The target is pyridoxamine 5'-phosphate oxidase from Baekduia, possibly a single domain of it.

Target sequence: METATLPNMDSEMTGITWEQVQERLRGARTYWLATTRADGRPHAMPLWGVWLDGGLWFGTGLESVKGRNLLRDPRAVVHTESGDDVVILEGTAVRAEDDAAYTAYAAKYDMEASAAAFAALPQVGALFRFTPEIAHTWLEVSFETSRATFRLA

Starting minibinder sequence: GPDNRVEIFADEENRLKANLRVNGEETEAQAKNGKVGALAQALFIYFAKLDLEERKEKVEEAVEALQKVIRESKSPLVIKEAKNVLAFLLGFYA

The two are predicted to dock like this:
Amino acid sequence: METATLPNMDSEMTGITWEQVQERLRGARTYWLATTRADGRPHAMPLWGVWLDGGLWFGTGLESVKGRNLLRDPRAVVHTESGDDVVILEGTAVRAEDDAAYTAYAAKYDMEASAAAFAALPQVGALFRFTPEIAHTWLEVSFETSRATFRLA
Amino acid sequence: GPDNRVEIFADEENRLKANLRVNGEETEAQAKNGKVGALAQALFIYFAKLDLEERKEKVEEAVEALQKVIRESKSPLVIKEAKNVLAFLLGFYA
Repeated sequence: METATLPNMDSEMTGITWEQVQERLRGARTYWLATTRADGRPHAMPLWGVWLDGGLWFGTGLESVKGRNLLRDPRAVVHTESGDDVVILEGTAVRAEDDAAYTAYAAKYDMEASAAAFAALPQVGALFRFTPEIAHTWLEVSFETSRATFRLA
Repeated sequence: GPDNRVEIFADEENRLKANLRVNGEETEAQAKNGKVGALAQALFIYFAKLDLEERKEKVEEAVEALQKVIRESKSPLVIKEAKNVLAFLLGFYA
């Protein structure tokens, strides 16, 4: 399996770095999440989220299609919006709690971090953390020199 | 309950606003200069006070109200704000 970054052979180093990929992930306002239904059919949904500490944090109702899908099968794909500056992540999303993730989410979307909002979350859904295992990245205009695959877990 | 209410609209000054009532408590919220976080958060807290069946109903009403604002508003800013709130609601609840 390939490593999380390109091999350390300098003469063969190509593509963007993992830190550059994380800059794209931090900067995105909408992410696409793909999950699997019970019968195997794919489901895709755009959502708000915050990239923090190497993972994507997002909230969803447990009765939503994506919530039900993830509770049954945590495997997911997360990707950014662009087909020209591409970031595609394969991994898993599981329920988790993190005060820093909540605070970062609130700041990102111009919300006030408040006890009321934090207390409201478990009443309507849950916070999930998506952890990437493999990342595929490239720039369309320079595919052969920019492409990279990262094995992160 | 029958007294619970979610209203979302653009006022005469092109401010995207919500009036919310639950358990006798009234809350007002609005978008500010393209930022919708306060409005989205107020809706989020409001829906958390409802049981599941009423929550589904009120989320649907909020979605329909936002869609009406998008169809009827002449303000590009209001349309953008309403689309952002709608995206949050659909991404979380759908």

All structures and changes in binding described here are a computational model's predictions, not measurements.

The first variant puts glutamate in place of the binder's Arg55, which hydrogen-bonds to the backbone of the target's Gln123 and rests against its Val124. The change is expected to hurt. Glu55 only grazes both residues, probably because it is shorter and cannot donate a hydrogen bond. The starting design remains the reference for comparison.

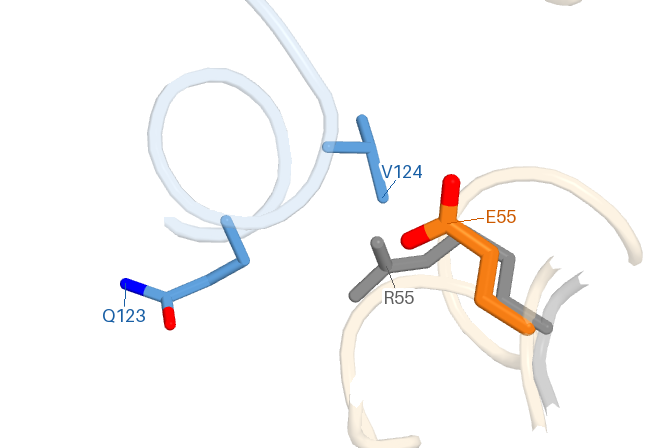
Glutamate in place of Arg55 near Gln123 and Val124, with the old side chain gray, the new one orange and target residues blue. The close-ups each come from a single predicted structure, whose polar contacts are dashed; only those that persist from model to model count as bonds in the text.

The next variant has phenylalanine in place of Tyr46, glycine in place of Ala48, glutamine in place of Arg55 and glutamate in place of Gln67. Of the old residues, only Arg55 and Ala48 make steady contact, the latter with the target's Ala120 and Gln123. The variant underperforms in silico. Gln55 keeps arginine's contacts, but Gly48 loses its close packing. The missing methyl group may matter, though no change is tested alone.

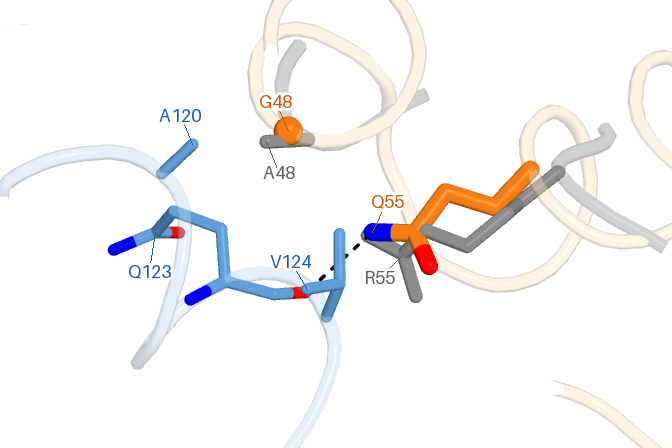
Glycine in place of Ala48 and glutamine in place of Arg55, near the target's Ala120, Gln123 and Val124.

In the binder's third helix, glutamine is tried in place of Gly91, whose backbone hydrogen-bonds to the target's Lys66. This is predicted to destabilize the complex severely. Gln91 gains contacts with the target's Leu47 and Trp48, but the binder's first helix loses its hold on Met111, Glu112 and Gln123 through Gln41 and Ala48. A side chain here seems to push the binder out of position.

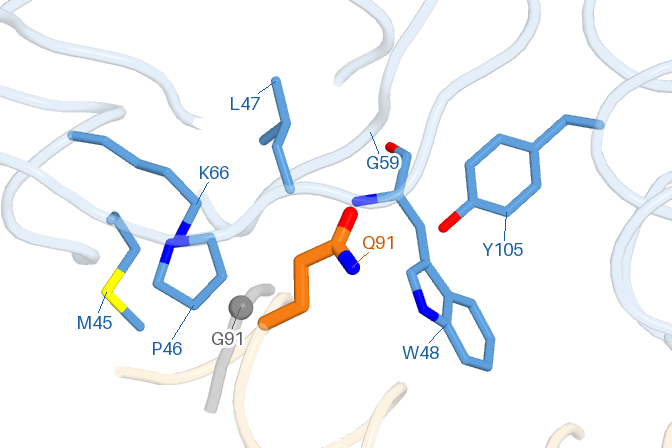
Glutamine in place of Gly91, with the target's Pro46, Leu47, Trp48 and Lys66.

Another variant combines isoleucine in place of Phe44, threonine in place of Arg55, tryptophan in place of Asn84 and histidine in place of Tyr93. Phe44 lies against the target's Ala120, Leu121 and Val124, while Asn84 brushes its Trp48, and Tyr93 its Ser64 and Val124. By the model, this variant is much less likely to bind. Trp84 reaches the target's Arg29 and Trp48, but Ile44 and Thr55 largely lose contact, which plausibly outweighs the gain.

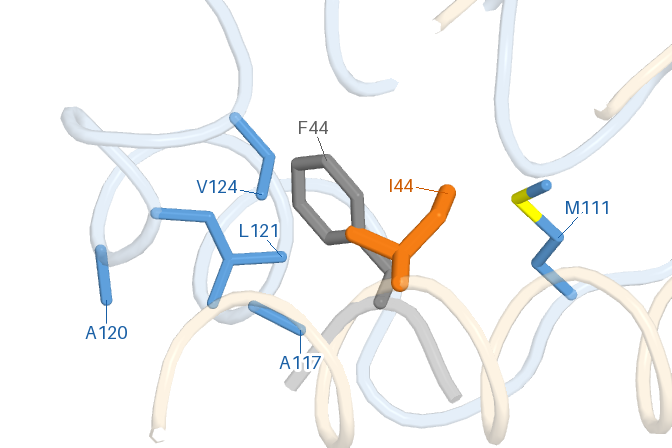
Isoleucine in place of Phe44, facing the target's Ala120, Leu121 and Val124.

The binder's Gln41 packs against the target's Met111 and Ala117 and hydrogen-bonds to its Glu112 backbone. Glutamate in place of Gln41 is tested with serine in place of Ala48, histidine in place of Arg55 and methionine in place of Tyr93. The set is predicted to be strongly deleterious. Glu41 forms new hydrogen bonds along the target's loop at Ala113 and Ser114 but leaves Met111, and His55 misses Gln123. Burying a charge may cost more than those bonds repay.

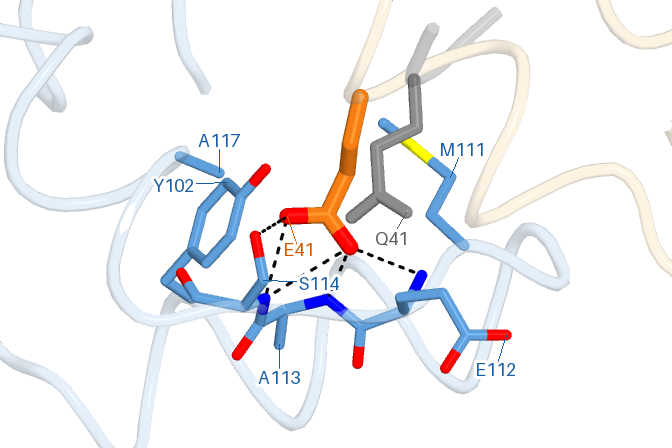
Glutamate in place of Gln41, beside the target's Met111, Glu112, Ala113 and Ser114.

Next come alanine in place of Ile45, isoleucine in place of Phe47, methionine in place of Ala48 and aspartate in place of Ala94. Ile45 covers the target's Ala116 and Ala117, Phe47 skims its Val124, and the Ala94 backbone bonds to its Lys66. Together the changes are expected to hurt badly. Asp94 finds the target's Met45 and Val65, but Ala45 makes no steady contact and the binder's Phe44 slips off Ala120 and Val124. The hydrophobic fit between the helices appears disrupted.

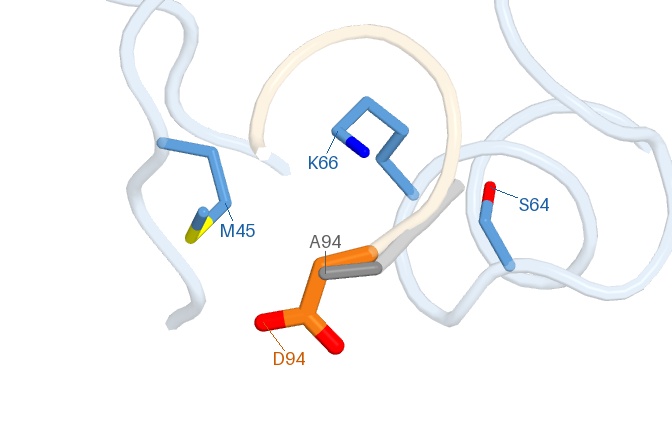
Aspartate in place of Ala94, near the target's Met45, Ser64 and Lys66.

A further variant carries alanine in place of Phe44, glutamate in place of both Ile45 and Leu52, and isoleucine in place of Phe88. Leu52 leans on the target's Glu63, and Phe88 on its Trp48. The variant underperforms drastically in silico, and the model cannot place it reliably. Shrinking or charging several nonpolar contact residues at once is the likely cause.

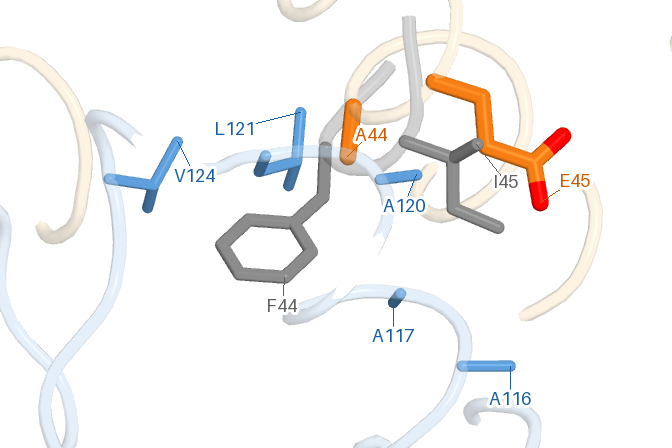
Alanine in place of Phe44 and glutamate in place of Ile45, with the target's Ala116, Ala117, Ala120, Leu121 and Val124.

Valine in place of Ala40, which lightly touches the target's Met111, is combined with glycine in place of Ala48, leucine in place of Asn84 and tyrosine in place of Ala94. The combination is predicted to destabilize the complex. Val40 packs against the target's Trp48 and Met111, and Tyr94 trades the Lys66 bond for a backbone bond with Val65. Gly48 again loses packing, making it a suspect without proving the case.

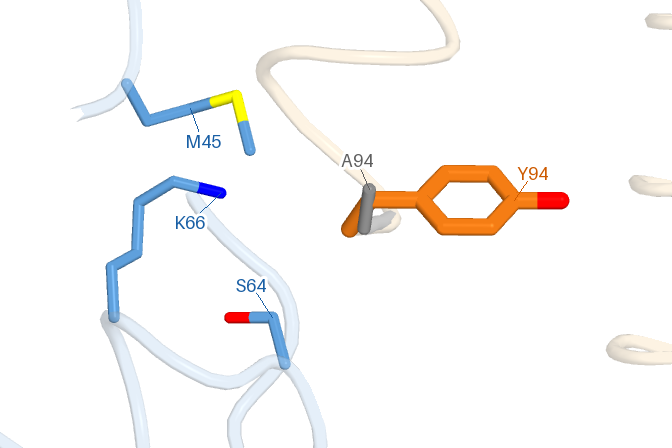
Tyrosine in place of Ala94, near the target's Met45, Ser64 and Lys66.

Isoleucine in place of Asn84, at the edge of the target's Trp48, is tested alone. The binder becomes far less likely to bind, by the model. Ile84 actually packs more closely on the tryptophan, so the contacts do not explain the loss. With the target's Arg29 nearby, the site may prefer a polar group.

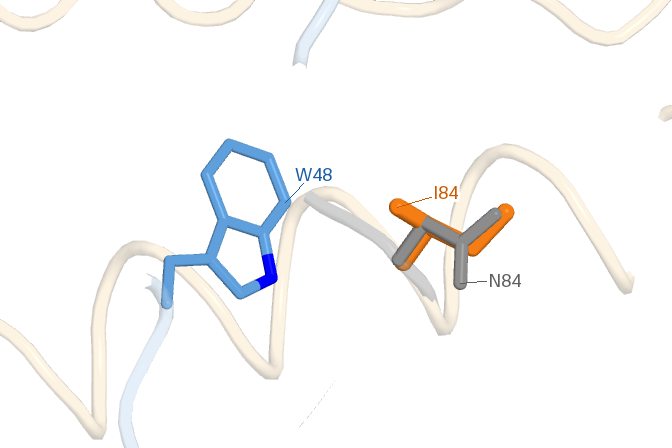
Isoleucine in place of Asn84, beside the target's Trp48.

The binder's C-terminal end then receives valine in place of Phe88, methionine in place of Leu90, phenylalanine in place of Tyr93 and tyrosine in place of Ala94. Leu90 makes only glancing contact with the target's Met45 and Lys66. These changes are predicted to be deleterious. Val88 still meets the target's Trp48 and Phe93 settles on its Val124, but the binder's Phe44 loses Ala120 and Leu121, suggesting an unfavorable shift across the interface.

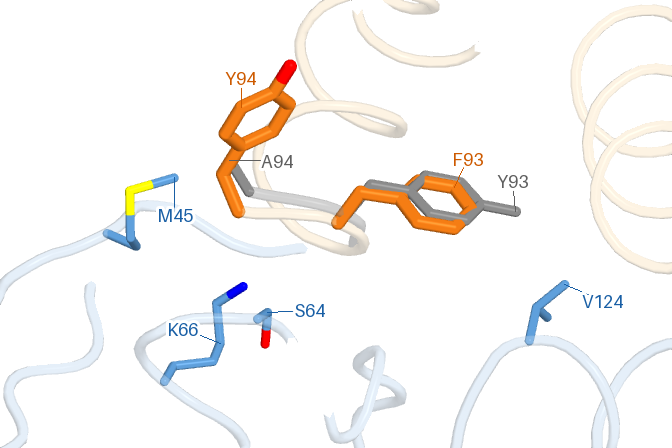
Phenylalanine in place of Tyr93 and tyrosine in place of Ala94, with the target's Met45, Ser64, Lys66 and Val124.

Valine is tried in place of Ala87, a third-helix residue with no steady target contact. The change is expected to help. Val87 packs against Pro46 and Leu47 on a target strand, and the binder's Phe92 gains contact with Gly125. The added methyl groups probably fill a gap that alanine leaves open. This variant becomes the reference, and Val87 is carried forward.

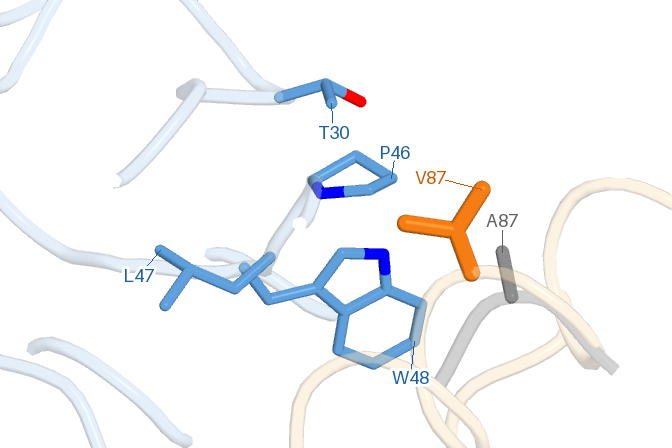
Valine in place of Ala87, with the target's Thr30, Pro46, Leu47 and Trp48.

The following variant puts valine in place of Gly37, where the first helix just meets the target's Tyr109, Asp110 and Met111. It falls far below the reference in silico, with no dependable binding arrangement. The backbone may pass too close to the target to admit a branched side chain.

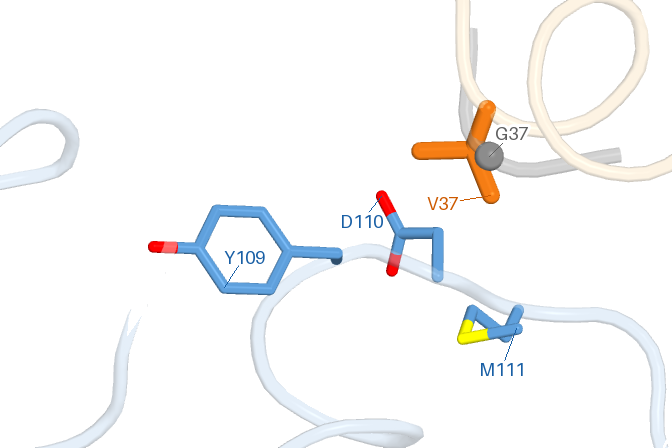
Valine in place of Gly37, near the target's Tyr109, Asp110 and Met111.

Isoleucine in place of Phe44 now appears alone, at the position spanning the target's Ala120, Leu121 and Val124. It is predicted to destabilize the complex. Ile44 retains only Val124, and the binder's Phe92 stops packing on Gly61. This patch seems to need the ring's breadth.

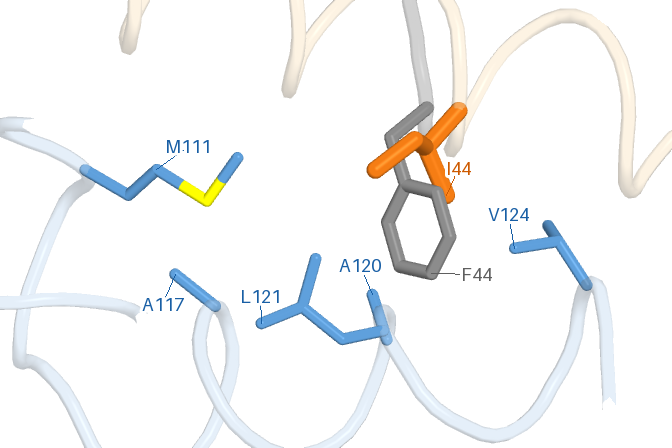
Isoleucine in place of Phe44, with the target's Ala117, Ala120, Leu121 and Val124.

Next door, methionine goes in place of Ile45, over the target's Ala116 and Ala117. The change is predicted to be neutral. The methionine also reaches Ala120, but the binder's Gln41 loses Ala117, so gain and loss may cancel. The reference keeps isoleucine.

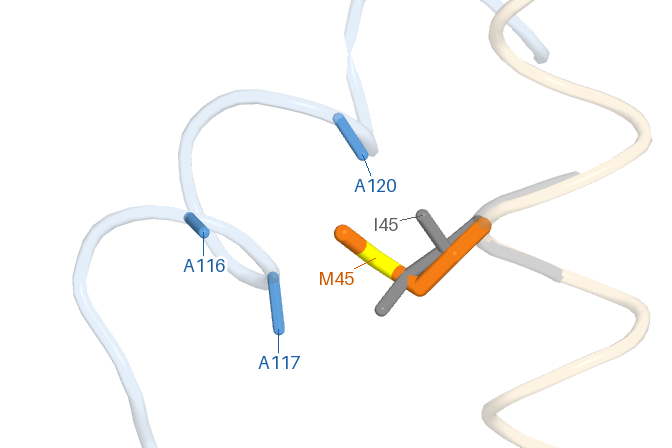
Methionine in place of Ile45, against the target's Ala116, Ala117 and Ala120.

Proline is tried in place of Ala38, which grazes the target's Asp110. The variant performs about as well as the reference in silico and is not kept. The contact is unchanged, and proline is probably tolerated because it sits in the first turn of a helix.

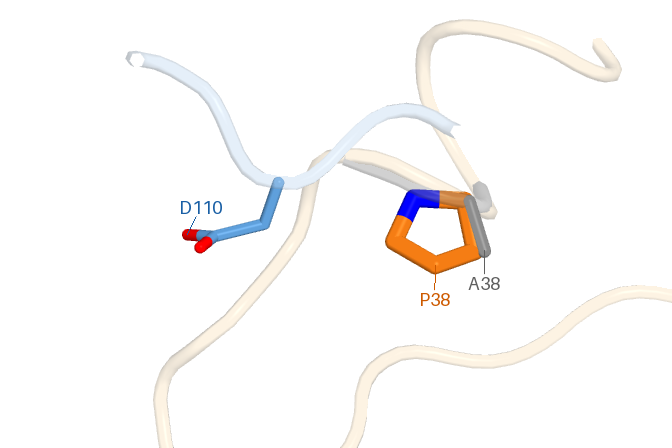
Proline in place of Ala38, near the target's Asp110.

Glycine in place of Asn14, away from the interface, is combined with aspartate in place of Asn84 and tyrosine in place of both Leu90 and Ala94. The old residues at these three interface positions offer only light contacts and a backbone bond to the target's Lys66. The variant is predicted to stabilize the complex and becomes the reference. Asp84 forms a salt bridge with the target's Arg29 and a hydrogen bond to its Trp48. Both tyrosines pack on the target's Met45, with Tyr90 also covering Pro46 and bonding through its backbone to Lys66. The binder's Gly37 and Gly91 gain backbone bonds to Tyr109 and Pro46, although its Lys35 loses a salt bridge to Asp110. Better charge pairing and packing plausibly contribute, but no single change can be credited, and Tyr94 also occurs in variants that underperform.

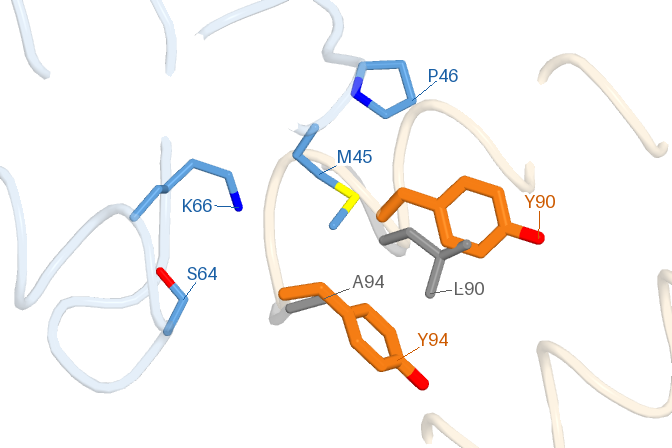
Tyrosine in place of Leu90 and Ala94, with the target's Met45, Pro46, Ser64 and Lys66.

This last variant is the best overall. It carries Gly14, Asp84, Val87, Tyr90 and Tyr94, and it far outperforms the starting design in silico, with a confidently modelled interface.

Final sequence: GPDNRVEIFADEEGRLKANLRVNGEETEAQAKNGKVGALAQALFIYFAKLDLEERKEKVEEAVEALQKVIRESKSPLVIKEAKDVLVFLYGFYY

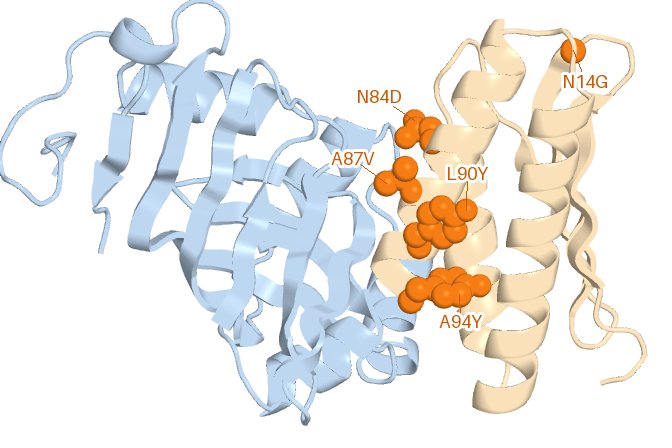
The final complex, with the target pale blue, the binder pale orange and side chains that differ from the start as orange spheres.

Against this target, the predictions favor a binder whose first helix lays nonpolar side chains along the target's helix from Ala116 to Val124: a broad ring at 44, isoleucine or methionine at 45 and, less certainly, alanine at 48. Gln41 holds the neighboring target loop, and arginine is preferred to glutamate at 55.

On the binder's third helix, they favor valine at 87 against the target's Pro46 and Leu47. The best design also has Phe88 on the target's Trp48 and Phe92 over its Gly59 to Gly61, Leu121 and Val124, a placement no variant tests by substitution. Aspartate at 84 facing the target's Arg29 and tyrosines at 90 and 94 around its Met45 are supported only as a group.

The predictions argue against bulk at the binder's Gly37 and Gly91, a smaller residue at 44 and isoleucine at 84. Added contacts alone are a poor guide, since several variants gain them and are still predicted to bind more weakly.